Designing a minibinder against a bacterial RES domain, one change at a time

The target is a RES domain-containing protein from bacteria: MRLYRICPERYLEDYSGRGASYRDGARWNSAGHPVLYFACSAATALLELANYLPSPRLVPADYRLGVYQLPDEIAQETLARAALPPDWAAYPYPEATRRKGDAWLKAGKHLILLVPSAAVPGGLDDIAVFNPAHPQSARIRLNKAYTDLYNARTFRGIGAEEK
The starting binder is a minibinder of 74 residues: GPFPSDEDLRELAAFWFRNPHIFRKIQIRARDKGVESDAKPSDFPDDDEFYRYVKGLFLRAGLTTDDIGEVLQF

A model of the two together, with the target as the first chain:
């Protein structure tokens, strides 16, 4: 299983899950739950980041796109579409998705929960909620990291480089 | 990290003007540095007036590009 995460270079191999999502909560966790979020594709990772920035030049210089690997036999679960709360994609993050994620983290049965990305129309691609407390968390490996996250036309259109 | 350029801060302020929950994370950063901020983007008539408020907040709290990076949830 290949996973993708954009973060500062110093956190590429920090699997504690005690970053911003732990401090403030996110879509699938309340504050105080150790957790990491990965995208299931590089394109989805880039699209998720784009929700927080108006322009690619505002990406901090120390940010990297990390490419990670987990063995295929790790304990993973996909959230059934029927279990998806009606307002799951809302912003600000709904309480219903946070409660589901908190319960999943507390149960501790699986390393990975696959949920749809709110950044992709129709939830057509997934993100992976990663439980750092799960015994298999130690099996994650960083394969590679990239510095050039967006090309010059991202957010500006095809003519951006002609000026 | 450095103080953000005026161009970058204008663009961020215009973005936060339309995304108040992201701006709230910046206010929490300022509070952690001892500067209270409770104004909402909706309190301002436009994003130019809001930009002036945001720049003042950055200056008073000593916020930098590192604090902007901390509100990116990854």
């Amino acid at each position: 299983m290949r996973l993708y995460r954009i973060c500062p270079e110093r956190y590429l191999e920090d699997y504690s899950g005690r970053g911003a999502s732990y401090r403030d909560g996110a879509r699938w966790n309340s504050a105080g739950h150790p957790v990491l979020y990965f995208a299931c594709s590089a394109a989805t990772a880039l699209l998720e980041l784009a929700n927080y920035l108006p322009s690619p030049r505002l990406v901090p210089a120390d940010y990297r796109l990390g490419v990670y690997q987990l063995p295929d036999e790790i304990a993973q679960e996909t959230l059934a579409r029927a279990a998806l709360p009606p307002d799951w994609a809302a912003y600000p993050y709904p309480e219903a998705t946070r409660r589901k994620g908190d319960a999943w983290l507390k149960a501790g049965k699986h390393l990975i929960l696959l949920v749809p990305s709110a950044a992709v129309p129709g939830g057509l691609d997934d993100i992976a909620v990663f439980n750092p407390a799960h015994p298999q968390s130690a099996r994650i490996r960083l394969n590679k990291a990239y510095t050039d996250l967006y090309n010059a036309r991202t957010f500006r259109g095809i003519g951006a480089e002609e000026k | 990290g450095p103080f953000p350029s005026d161009e970058d801060l204008r663009e961020l302020a215009a973005f936060w003007f339309r995304n108040p929950h992201i701006f709230r994370k910046i206010q929490i950063r300022a509070r952690d540095k001892g500067v209270e901020s409770d104004a909402k983007p909706s309190d301002f008539p436009d994003d130019d007036e809001f930009y002036r408020y945001v720049k003042g907040l950055f200056l008073r709290a000593g916020l930098t590009t590192d604090d902007i990076g901390e509100v990116l949830q990854f």

Every structure and every outcome described here was computed, not measured in a laboratory, and whether any of these designs really binds is unknown.

The target site mixes greasy and charged surface. Its greasy part includes L49, Y52, L53, P54, L58, P60 and Y63, with Y37 and Y91 further out. Around it sit the positive charges of R10, R23 and R57 and the negative charges of D24, E48 and D62.

The starting binder covers this site with three of its helices and its tail. On helix 1, E7, D8 and E11 face R57, while L12 and F15 lie against P54 and its neighbors. On helix 2, H21 meets Y91 and I22 meets Y52. On helix 4, E70 pairs with R10, and L72 sits among L49, Y52, L53, P60 and Y63. The last residue, F74, rests on E48 and Y52. Each design below made one or two changes to the reference, meaning the best design so far.

1. The first design combined E11A with F74L, and the pair was disfavored by the calculation. In the reference, E11 on helix 1 formed a salt bridge with the target's R57 and touched P54, while F74 at the tail covered E48 and Y52. Neither new side chain was placed with confidence. Alanine is small and uncharged, so the lost salt bridge may have contributed, but the two changes cannot be separated. The reference stayed as it was.

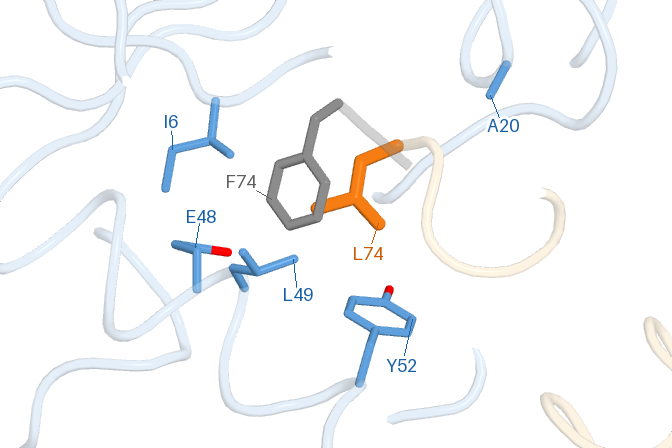
Close-up of F74L, with the old side chain in gray, the new one in orange and the target's residues, including E48, L49 and Y52, in blue. Here and below, any dashes link polar atoms that lie close in one sampled model; a bond that most other predictions lack is treated as absent in the text.

2. Next came L12I on helix 1 with Q73F beside the tail, and together they were predicted to be harmless, with no clear gain or loss. I12 kept the leucine's contacts with P54 and L58. Q73 had made only slight contact with A20 and S21, whereas F73 reached C7, P8, Y11 and G19. Meanwhile L72 let go of P60, which may have offset some of the new contact. The reference did not change.

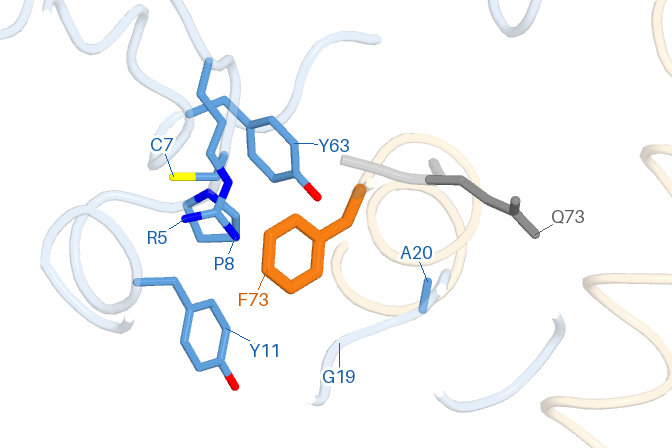
Close-up of Q73F, with target residues C7, P8, Y11 and G19 among those drawn.

3. F15R and L72I were tried together, and predicted affinity fell. F15 had been lying against Y52, L53 and P54, and L72 against the greasy cluster from L49 to Y63. The model did not settle on a reliable position for either replacement. Arginine puts a charge where an aromatic ring had met greasy surface, a likely handicap, though this design alone cannot say which change did the harm. Neither was kept.

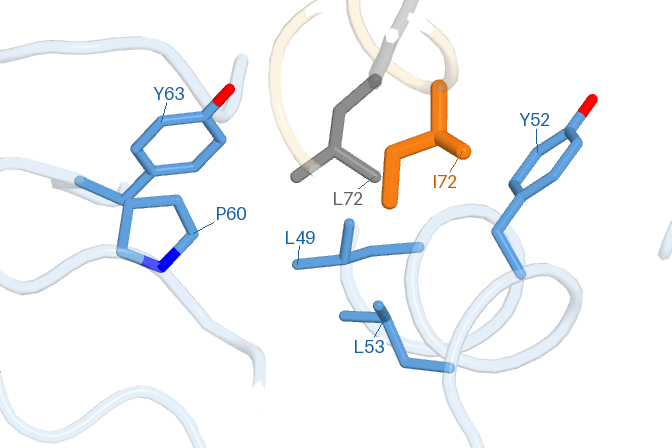
Close-up of L72I, with target residues L49, Y52, L53, P60 and Y63.

4. With E11F and E70D, the result was a predicted loss. Both positions had paired with target arginines, E11 with R57 and E70 with R10. Phenylalanine has no charge to offer R57, and aspartate keeps the negative charge at 70 on a shorter side chain. Either could have weakened the pairing, but the new contacts could not be read with confidence. The reference was retained.

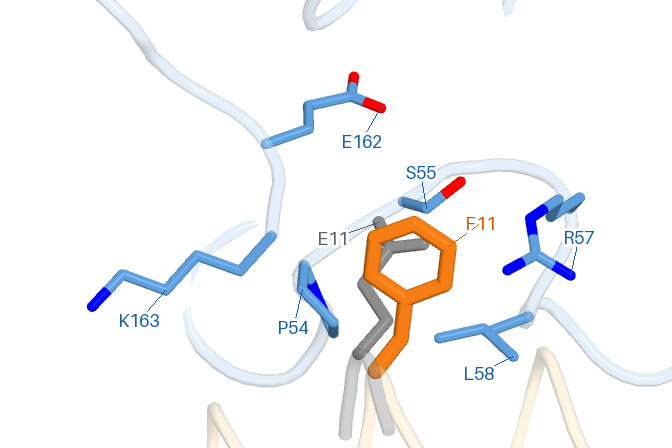
Close-up of E11F, with target residues P54, S55, R57 and L58 among those drawn.

5. W16F on helix 1 and E36D in a loop were predicted to be harmful as a pair. Neither original residue had a steady contact with the target, and the changed complex was not modelled confidently. The contacts therefore do not explain the loss. An effect on the binder's own fold is possible, but nothing here shows it. Both changes were dropped.

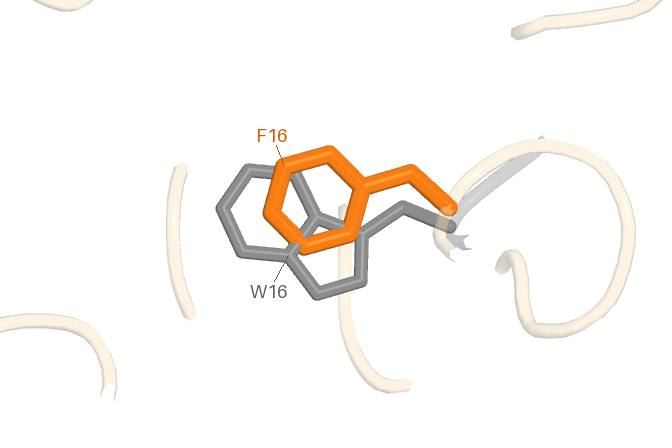
Close-up of W16F, where no target residue is close enough to be drawn.

6. F15W, paired with V71I on helix 4, left the prediction about where it was. W15 stayed against P54 but gave up Y52 and L53, and I71 touched Y52 as lightly as the valine had. Elsewhere, I22 gained Y91, the backbone of E70 gained a hydrogen bond to R23, and F74 exchanged Y52 for C7, while L12 lost P54. Tryptophan is still aromatic and greasy, which may be why the swap was tolerated. The reference stood.

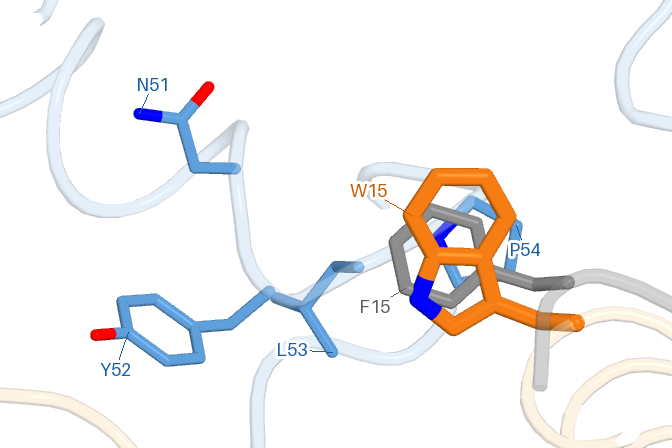
Close-up of F15W, with target residues N51, Y52, L53 and P54.

7. L72I was then made alone, and the calculation saw no real difference. I72 held L49, Y52 and L53 but lost P60 and Y63. The tail shifted too, with F74 leaving Y52 for F38, A39 and I127. Isoleucine is as greasy as leucine and similar in size, which probably explains the small effect. Since L72I was harmless alone, F15R becomes the likelier source of the loss in design 3. The reference kept its leucine.

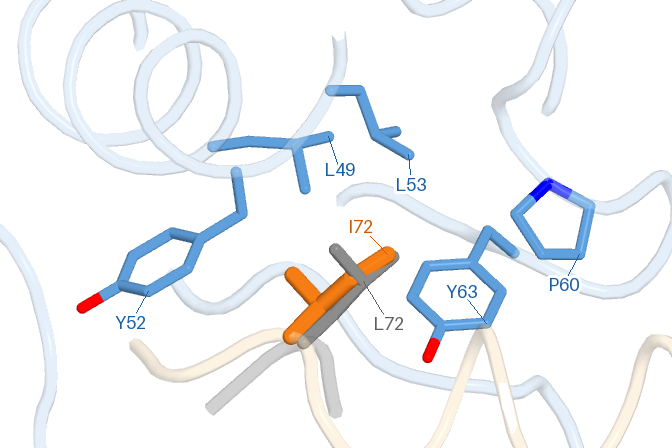
Close-up of L72I, with target residues L49, Y52, L53, P60 and Y63.

8. E11Y, also a single change, was disfavored by the calculation. The glutamate had joined a salt bridge to R57 with contact against P54. Tyrosine can offer greasy surface but no negative charge, and that may be part of the cost. Its placement was too uncertain to show what it touched instead. E11 remained in the reference.

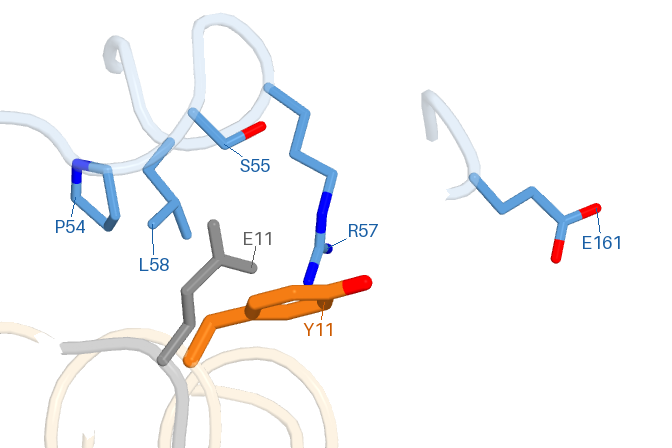
Close-up of E11Y, with target residues P54, S55, R57, L58 and E161.

9. L72H and F74T together brought a predicted loss. Both changes replaced a greasy side chain with a more polar one, at positions facing L49, Y52, L53, P60 and Y63 in one case and E48 and Y52 in the other. Polar groups probably suit such greasy surroundings less well. No reliable new contacts emerged, and the blame cannot be divided. The reference was unchanged.

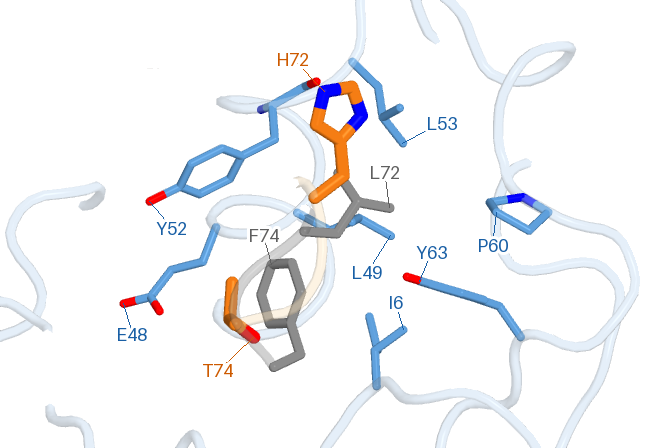
Close-up of L72H and F74T, with target residues E48, L49, Y52, L53, P60 and Y63 among those drawn.

10. E7D on helix 1 and L72V on helix 4 were predicted to be harmless together. D7 made only light contact with R57, where E7 had rested more firmly. V72 kept L49, Y52 and Y63 but lost L53 and P60, and F74 lost Y52. In exchange, R29 formed a salt bridge with D24. Opposite charges attract, so that new pairing may have helped balance the losses. Neither change was carried forward.

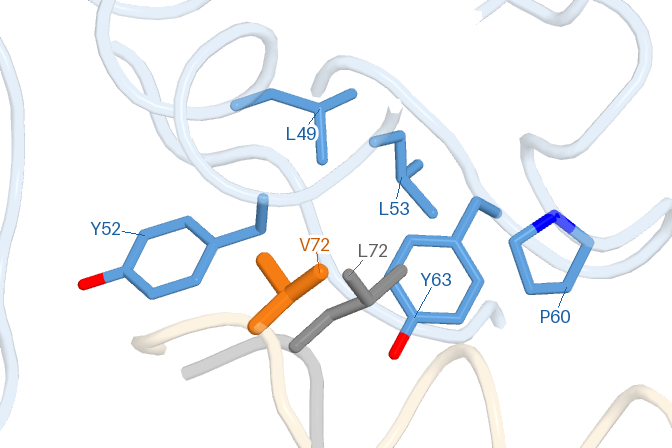
Close-up of L72V, with target residues L49, Y52, L53, P60 and Y63.

11. E11I and L72A made little difference to the prediction. I11 kept P54 but lost the salt bridge to R57, and A72 kept only Y52 and L53 from the leucine's contacts. F74 also left Y52. New hydrogen bonds to Y63, from the backbone of E70 and from Q73, may have compensated. The result suggests that the charge at position 11 is not strictly required in every context. The reference stayed put.

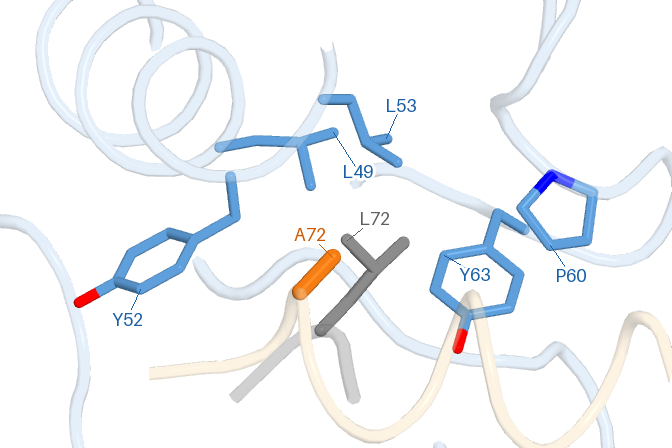
Close-up of L72A, with target residues L49, Y52, L53, P60 and Y63.

12. F15R returned, this time with H21L on helix 2, and predicted affinity fell again. F15 had covered Y52, L53 and P54, and H21 had touched Y91. No dependable arrangement was found for R15 or L21. As before, a charged side chain probably fits poorly against that greasy stretch, although the part played by H21L is unknown. Both changes were set aside.

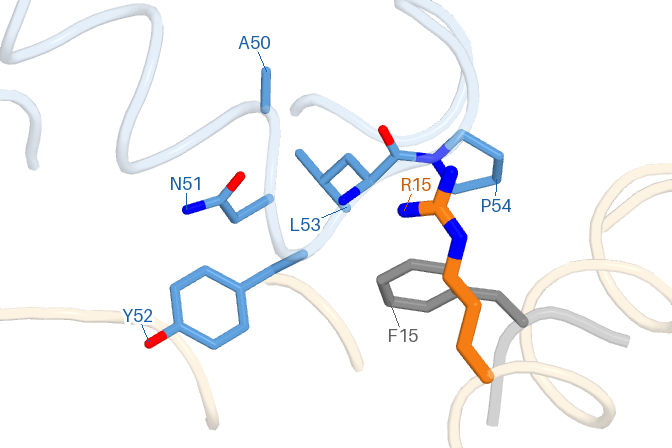
Close-up of F15R, with target residues A50, N51, Y52, L53 and P54.

13. F74I, on its own, came out roughly level with the reference. The phenylalanine had rested on E48 and Y52, and the isoleucine moved to Y37 instead. Both side chains are greasy, so one patch of contact may simply have stood in for another. F74 was kept.

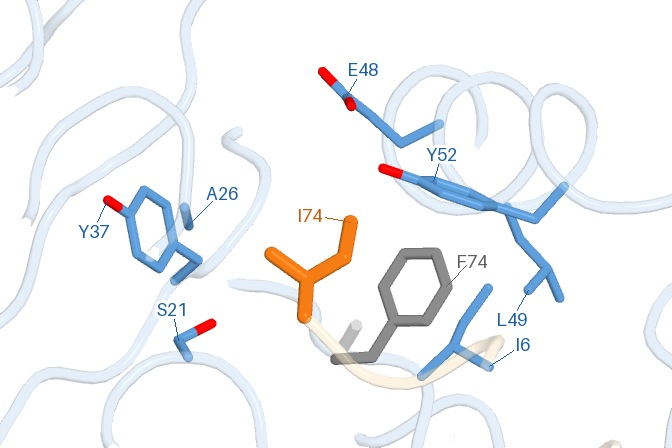
Close-up of F74I, with target residues Y37, E48, L49 and Y52 among those drawn.

14. L12W and Q73M gave a large predicted gain. W12 kept P54 and L58 and added L53. M73 reached C7, P8 and Y11, where Q73 had barely met A20 and S21, and its backbone formed a hydrogen bond to Y63. Around them, K25 met D24, R29 formed a salt bridge with D24, and E70 gained a hydrogen bond to Y11, while L72 lost L53. Larger greasy surface probably helped, but the two changes were not separated. F73 had reached much the same pocket in design 2 without a gain, so those contacts alone are not a full explanation. W12 and M73 both entered the reference.

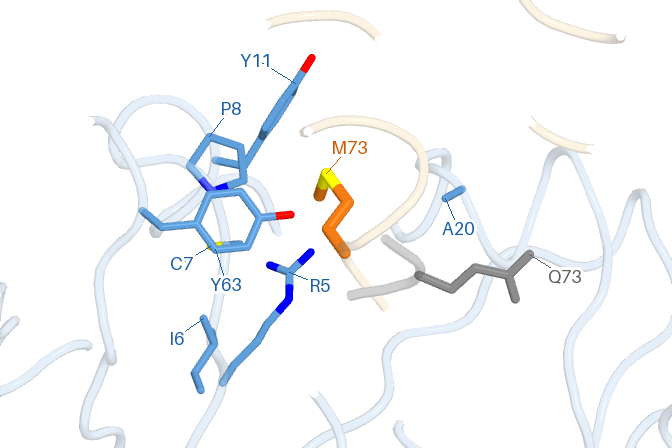
Close-up of Q73M, with target residues C7, P8, Y11 and Y63 among those drawn.

15. I28R on helix 2 and F74M at the tail, added to that new reference, were favored by the calculation. I28 had only brushed D24. R28 formed a salt bridge with it, and its side chain also hydrogen-bonded to the backbone of R23. M74 kept Y37 but lost E48, Y52 and a backbone hydrogen bond to R5, while K25 and R29 gave up their contacts with D24. Placing a positive charge beside D24 is the plainest likely benefit, though the share due to F74M is unknown. R28 and M74 were carried forward.

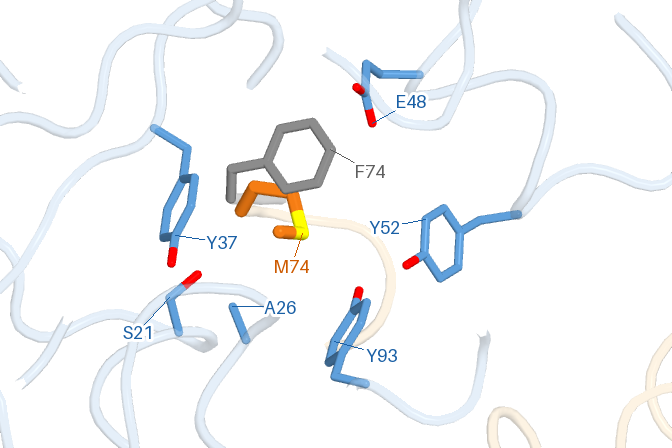
Close-up of F74M, with target residues Y37, E48, Y52 and Y93 among those drawn.

16. L72I was made once more, alone, and this time it was a predicted gain. In the updated reference, L72 touched Y52, P60 and Y63. I72 kept all of these and added L49. The same swap had been neutral in the starting binder, where it lost P60 and Y63, so its value seems to depend on the surroundings. A better match of shape is a reasonable inference. I72 joined the reference.

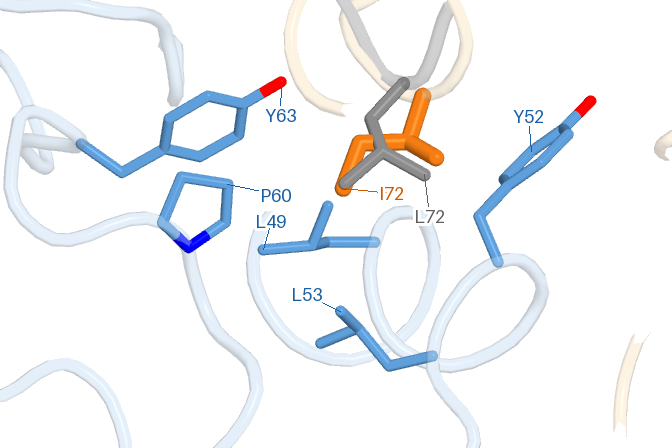
Close-up of L72I, with target residues L49, Y52, L53, P60 and Y63.

17. F15W and M74F were predicted to be strongly harmful together. W15 looked sound: it kept Y52, L53 and P54, and its side chain added a hydrogen bond to the backbone of Y52. At the tail, M74 had rested on Y37 and E48, but F74 made only loose contact with R5, I6, S21 and Y37. That weaker tail contact may be part of the problem, but it hardly accounts for so large a drop, and the changes were not isolated. F15 and M74 stayed.

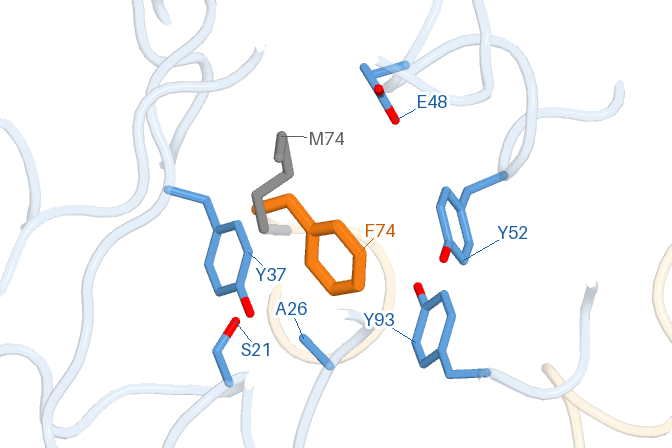
Close-up of M74F, with target residues Y37, E48, Y52 and Y93 among those drawn.

18. E11W, a single change, caused a large predicted loss. E11 had contacted P54 and L58, hydrogen-bonded to S55 and formed a salt bridge with R57. W11 kept only the greasy contacts, and neighboring D8 lost its own salt bridge with R57. The loss of charge pairing around R57 is the likely reason. The reference kept E11.

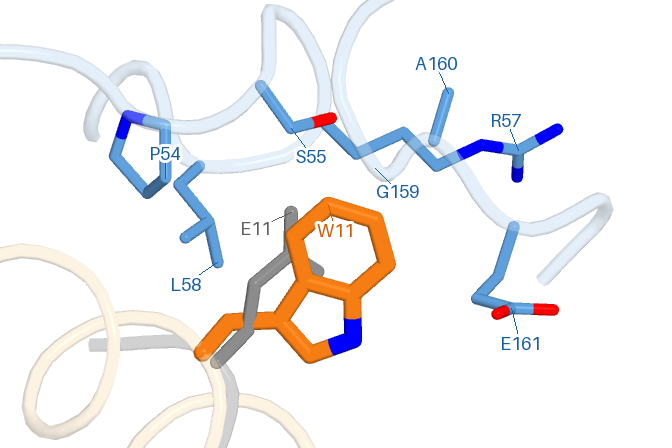
Close-up of E11W, with target residues P54, S55, R57 and L58 among those drawn.

The best design overall is therefore the one reached at design 16, which carries L12W, I28R, L72I, Q73M and F74M. It is predicted to be far better than the starting binder: GPFPSDEDLREWAAFWFRNPHIFRKIQRRARDKGVESDAKPSDFPDDDEFYRYVKGLFLRAGLTTDDIGEVIMM

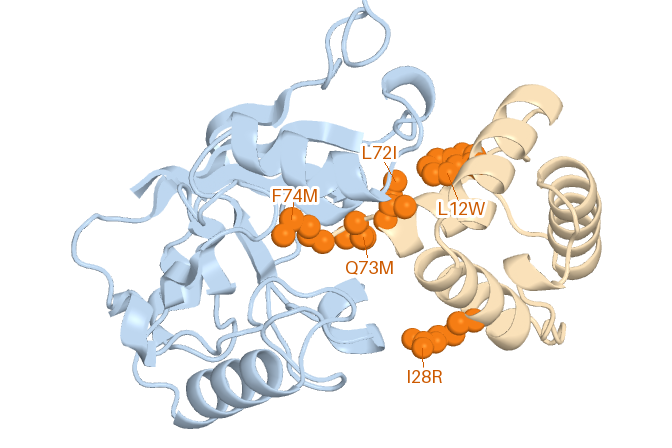
The whole final complex, with the target in pale blue, the binder in pale orange and the side chains that differ from the start as orange spheres.

What does this target want from a binder? The predictions favor a greasy core framed by well-placed charges. On helix 1, position 15 should be aromatic: phenylalanine was kept throughout, tryptophan was tolerated once, and arginine was in a losing pair both times. Position 12 appears to suit a broad greasy side chain against L53, P54 and L58, with tryptophan part of the largest gain.

Position 11 favors glutamate, which can pair with R57 while touching P54. Tyrosine and tryptophan each lost when tried alone. Isoleucine, tested alongside L72A, was neutral, so the preference is strong but not absolute. D8 also pairs with R57 in the final model, though it was never varied.

On helix 2, a positive side chain at position 28 is a promising partner for D24, with the caution that it arrived together with F74M. On helix 4, E70 lies near R10 and R23 in the final model, so a negative charge makes sense there, but its one replacement was never tested alone. Position 72 wants a greasy side chain among L49, Y52, P60 and Y63. Isoleucine was best in the final setting, while histidine appeared only in a losing pair.

At the tail, methionine at 73 and 74 belongs to the best design, reaching C7, P8 and Y11 from one position and Y37 and E48 from the other. Neither was isolated. The predictions advise against putting charge at position 15, giving up the glutamate at 11 for a large aromatic, or assuming that a change will behave the same way once its neighbors have changed.